Q: What are the starting sequences, and how does the binder sit?

A: The target is a DUF6966 domain-containing protein from Arthrobacter: MTSRMAQRAADLAMLLGRYGYESEERYFKSVRASLARAEGDPDALKDVSRSILSAYRGMGSLNDLVIMADGQVDMSANDELTLLLRQLRTTAIELATGGPLR

The binder is a nanobody, numbered sequentially along its chain: QVQLVETGGGLVQAGGSLRLSCATSGFTFNAFMMGWYRQAPGKERELVASIFDIGITDYADSVKGRFTISRDNAKNTISLEMNSLKPDDTAVYYCNIEIFGSRGTENWGQGTQVTVSS

All structures and binding outcomes here are predictions from modeled complexes, not measurements. The starting design has no reliable placement on the target.

Q: Would F to L at position 32, in CDR1, with D to R at 53, in CDR2, change predicted binding?

A: Yes, it is weaker. Neither design settles into a dependable pose, so contacts cannot explain why.

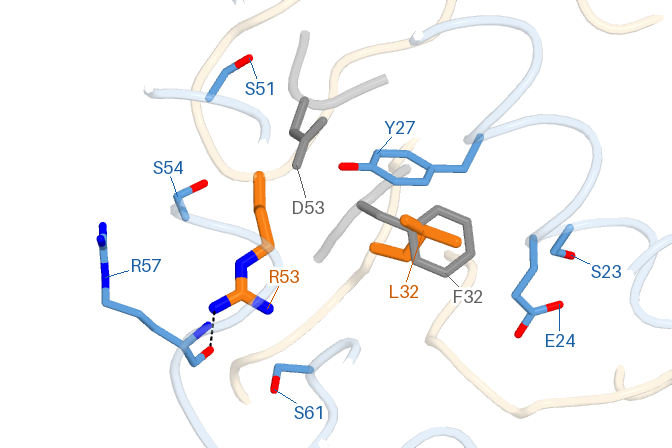
Binder mutations F32L and D53R near target Y27 and S54, with old side chains gray, new ones orange and target residues blue. Dashes in these pictures mark polar contacts in a single prediction; only those that persist from model to model count as bonds in the text.

Q: Does F to G at position 29, in CDR1, weaken or strengthen predicted binding?

A: It strengthens it, giving a new running best. A pose emerges, with G29 grazing target M59. Shedding the ring may let the loop approach the target.

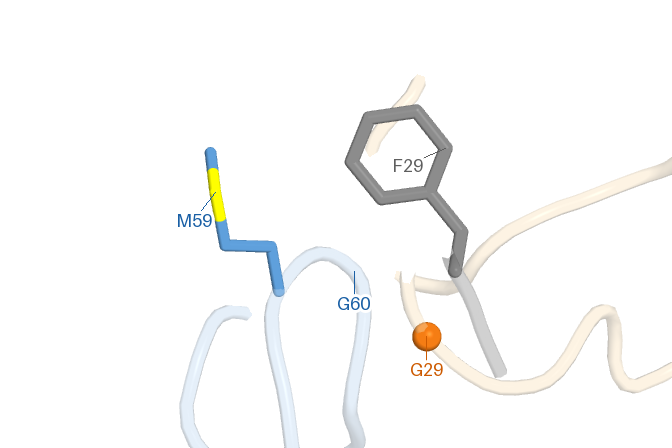
Binder F29G with target M59 and G60.

Q: Is I to N at position 54, in CDR2, predicted to outperform the running best?

A: Yes, by far, and it is kept. Isoleucine rests against target S30, V31 and S34, whereas asparagine hydrogen-bonds to S30. Binder framework residue L47 also gains contact with target R26. An amide plausibly suits this serine-rich helix face better than a hydrocarbon.

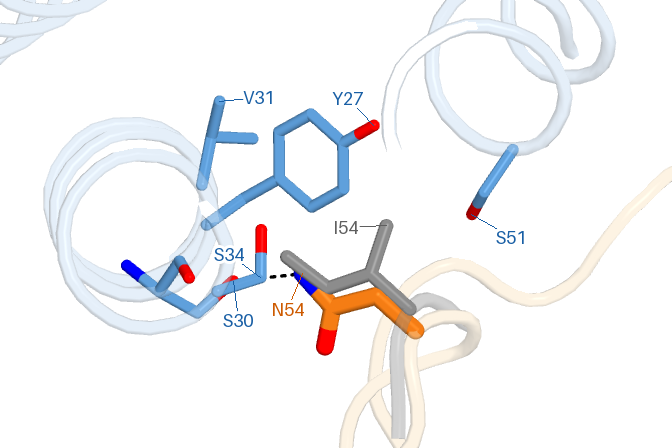
Binder I54N with target S30, V31 and S34.

Q: Is I to L at position 56, in CDR2, better, worse or the same in the model?

A: Worse, so isoleucine stays. Both touch target S30, A33 and S34, but leucine loses R37. Isoleucine's branching probably fits this stretch of helix better.

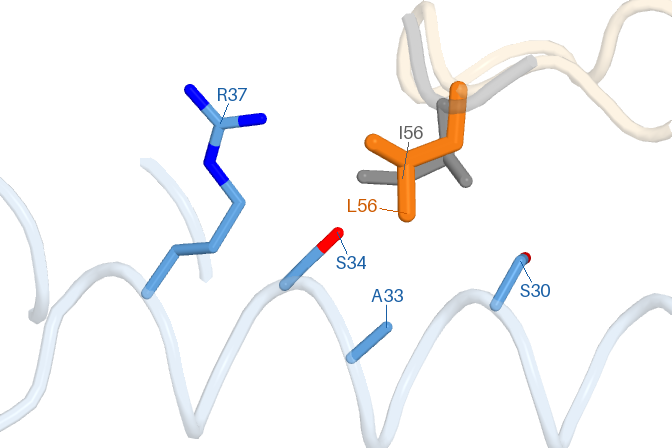
Binder I56L with target S30, A33, S34 and R37.

Q: Would F to L at position 52, in CDR2, with I to F at 99, in CDR3, alter predicted binding?

A: Yes, it is much weaker. F52 spans target R26, Y27 and S30, while leucine keeps only Y27. F99 merely brushes target G60, where isoleucine packs, and binder N54 loses its hydrogen bond. The mutations share the blame.

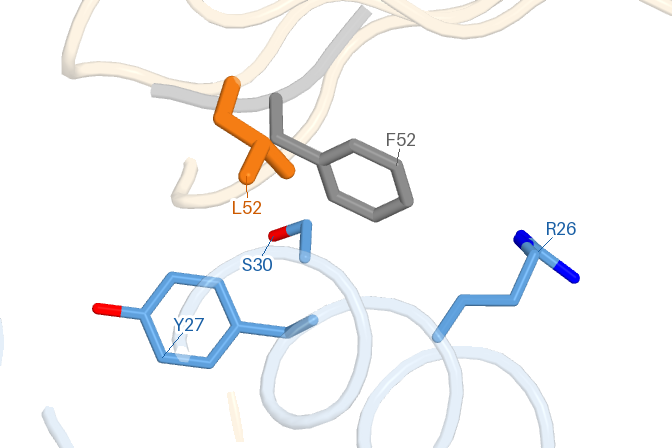
Binder F52L with target R26, Y27 and S30.

Q: Does E to N at position 98, in CDR3, weaken or strengthen modeled binding?

A: Neither, so the running best stands. Both residues lie against target S23, and the negative charge seems dispensable.

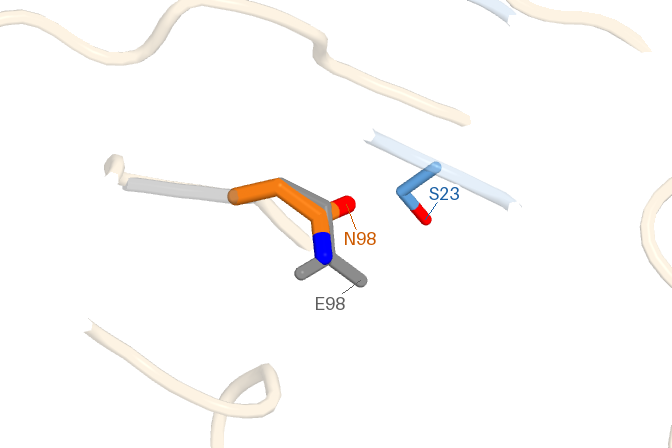
Binder E98N with target S23.

Q: Is N to S at position 54 expected to outperform the running best?

A: No, it falls far short. The hydrogen bond to target S30 gives way to an uncertain pose. Serine is polar too, but may be too short to replace the amide.

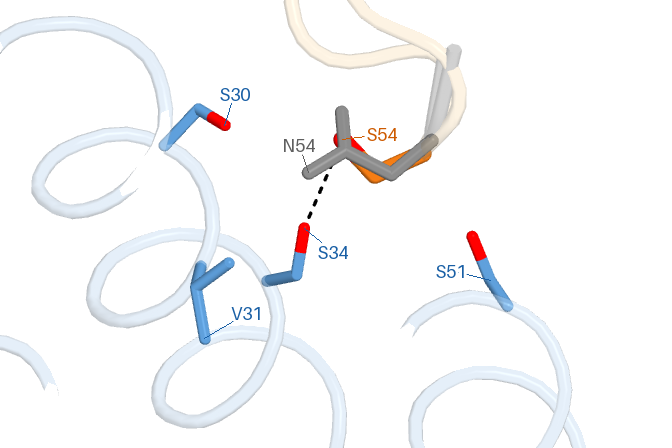
Binder N54S with target S30, V31 and S34.

Q: Is F to L at position 32, now alone, predicted to be better, worse or the same?

A: Much worse. Leucine still meets target S23, E24 and Y27, but binder L47 loses target R26 and binder I56 loses target A33. Despite new CDR3 contacts, the aromatic ring seems to seat the binder better.

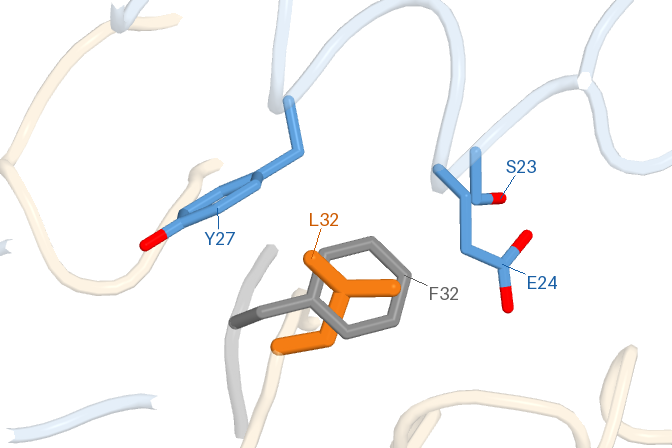
Binder F32L with target S23, E24 and Y27.

Q: Would A to I at position 31, E to N at 98 and I to F at 99 together change predicted binding?

A: Yes, it is stronger, and all three carry forward. Position 31, in CDR1, makes no lasting contact either way. N98 adds a hydrogen bond to target S23, and F99 packs against target G60 as isoleucine does. Binder N30 gains a bond to target M59's backbone, and binder F100 gains packing with target G60 and L65. No single mutation can take the credit, and N98 alone makes little difference.

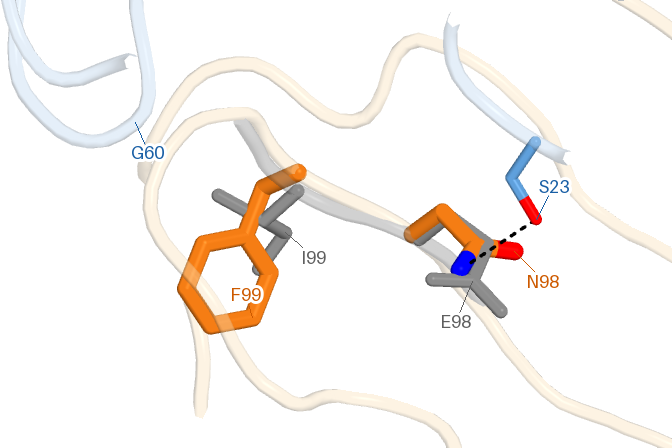
Binder E98N and I99F with target S23 and G60.

Q: Does D to E at position 58, in CDR2, weaken or strengthen predicted binding?

A: It holds steady and is not kept. Aspartate hardly reaches target R26, while the longer glutamate forms a salt bridge with it. Binder L47 loses its packing against that arginine, which may offset the gain.

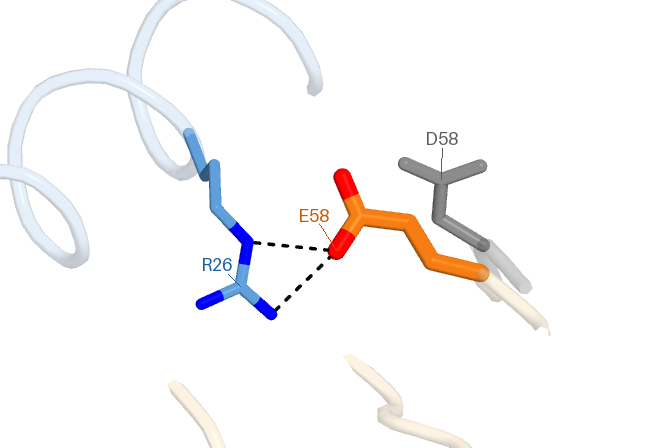
Binder D58E with target R26.

Q: Does the mutant with F to V at position 52, D to F at 53 and F to L at 100 outperform the running best in the model?

A: No, it badly underperforms, and the pose moves. V52 retains only target Y27, and F53 trades faint contacts for packing against target A55. In CDR3, L100 loses target Y27, L62 and the backbone bond to G60. Removing two well-packed rings is a likely cause, though no mutation is isolated.

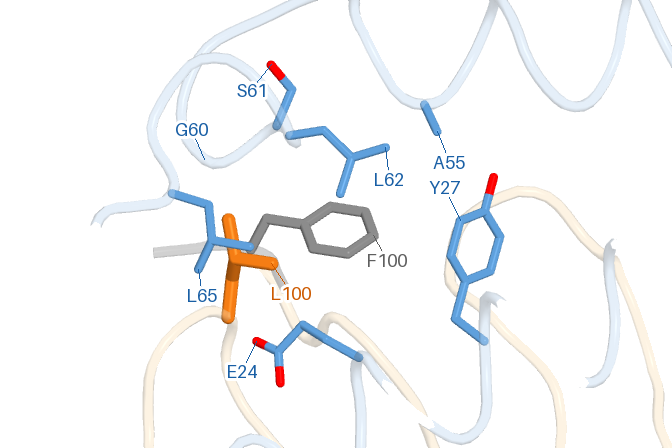
Binder F100L with target Y27, G60, L62 and L65.

Q: Is F to Q at position 52 predicted to be better, worse or the same?

A: Far worse. Glutamine replaces ring packing with hydrogen bonds to target S30 and R26's backbone. Meanwhile, binder N54 loses its own bond to that serine, and binder I56 loses target A33 and S34. The new bonds apparently cannot make up for this.

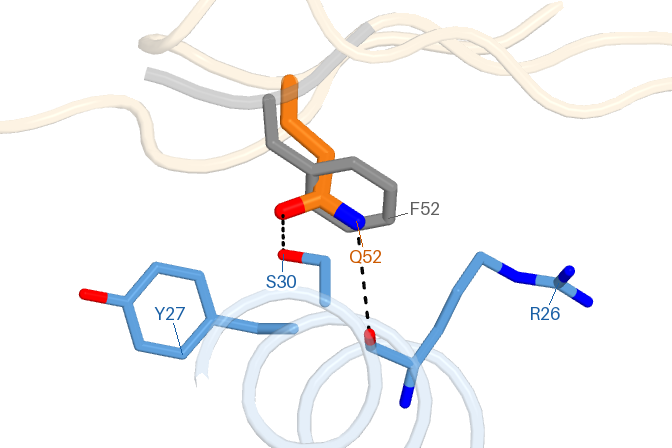
Binder F52Q with target R26, Y27 and S30.

Q: Would F to R at position 27 with M to N at 33, both in CDR1, affect predicted binding?

A: Yes, it is far weaker. Beforehand, F27 lies against target M59, and M33 skims target S23 and R26. With both made polar, no dependable pose remains, and either could be responsible.

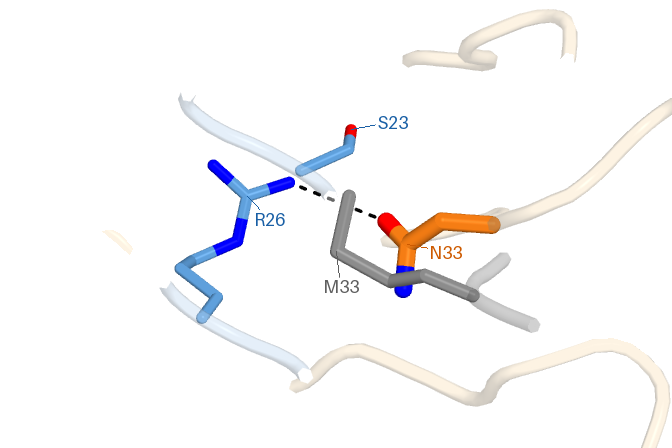
Binder M33N with target S23 and R26.

Q: Does N to F at position 54 with F to A at 99 weaken or strengthen modeled binding?

A: It weakens it greatly. F54 spreads across target residues including Y27, V31 and I52, but cannot hydrogen-bond to S30. A99 scarcely reaches target G60, and binder F100 loses target L65. Broader packing at 54 does not rescue the pair.

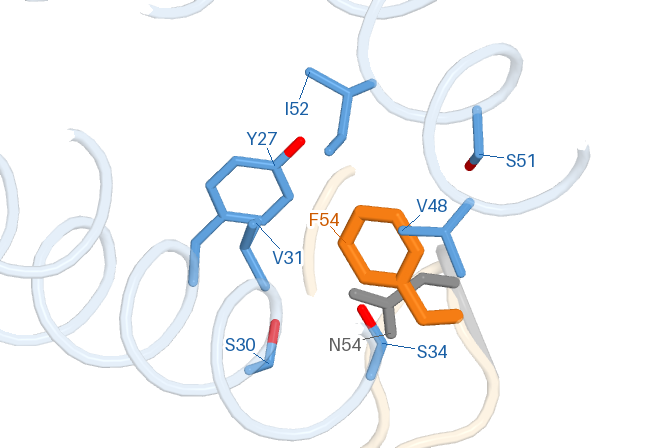
Binder N54F with target Y27, S30, V31 and I52.

Q: Is N to H at position 30 with M to R at 34, both in CDR1, predicted to outperform the running best?

A: Yes, and both are kept. Asparagine's side chain bonds to the backbone of target R57 and M59. Histidine instead bonds to target S54's backbone and packs against S54 and A55, while the main-chain bond to M59 persists. Position 34 has no stable contact either way. Histidine's added packing may explain the gain, but R34 could act indirectly.

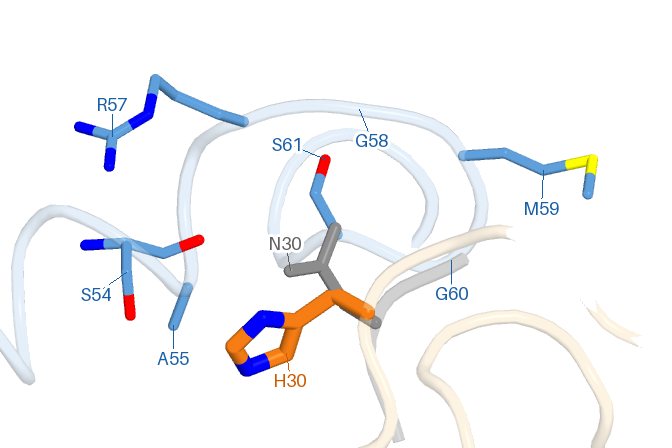
Binder N30H with target S54, A55, R57 and M59.

Q: Is F to Y at position 52 better, worse or the same in the model?

A: Worse. Both rings meet target R26, Y27 and S30, so the contacts do not explain it. The extra hydroxyl may be poorly accommodated.

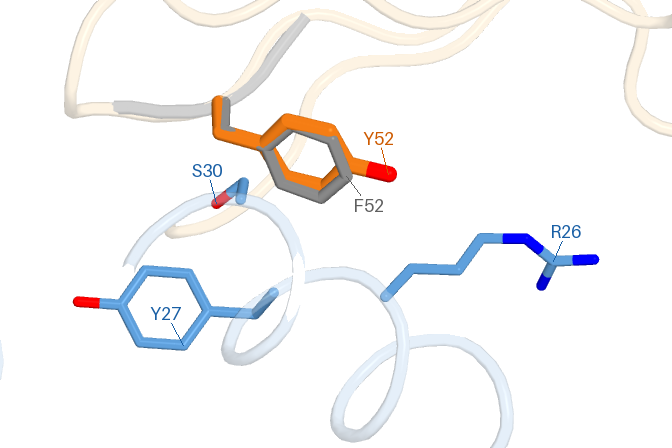
Binder F52Y with target R26, Y27 and S30.

Q: Which design is best overall?

A: The one carrying G29, H30, I31, R34, N54, N98 and F99. It is predicted to bind far better than the start, with a well-defined interface: QVQLVETGGGLVQAGGSLRLSCATSGFTGHIFMRGWYRQAPGKERELVASIFDNGITDYADSVKGRFTISRDNAKNTISLEMNSLKPDDTAVYYCNINFFGSRGTENWGQGTQVTVSS

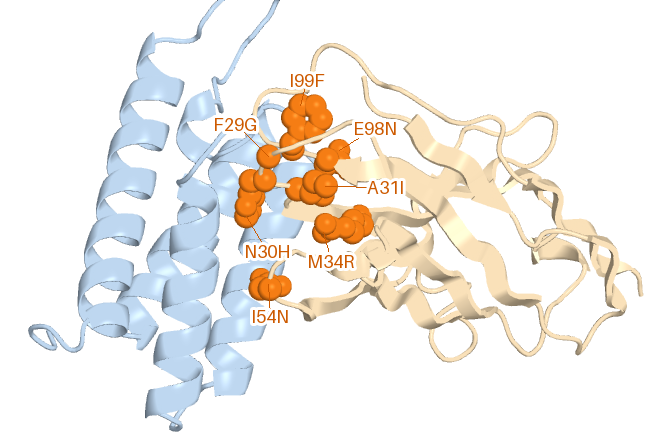
The final complex, with the target pale blue, the binder pale orange and side chains differing from the start as orange spheres.

Q: What does this target want from a binder?

A: The predictions favor phenylalanines at binder positions 32, 52 and 100 around target Y27, with the evidence at 100 resting on a combined mutant. Along the same target helix, they favor binder N54 bonding to S30 and binder I56 reaching R37. Binder L47 adds packing against target R26.

At the target's M59–G60 loop, binder H30 and F100 make backbone hydrogen bonds while binder F27 and F99 supply packing, and glycine is preferred to phenylalanine at binder position 29.

The predictions discourage leucine at binder positions 32 and 56, serine at 54, and any tested replacement for F52, even tyrosine. An added salt bridge or hydrogen bond brings no predicted benefit here when it comes at the cost of established packing.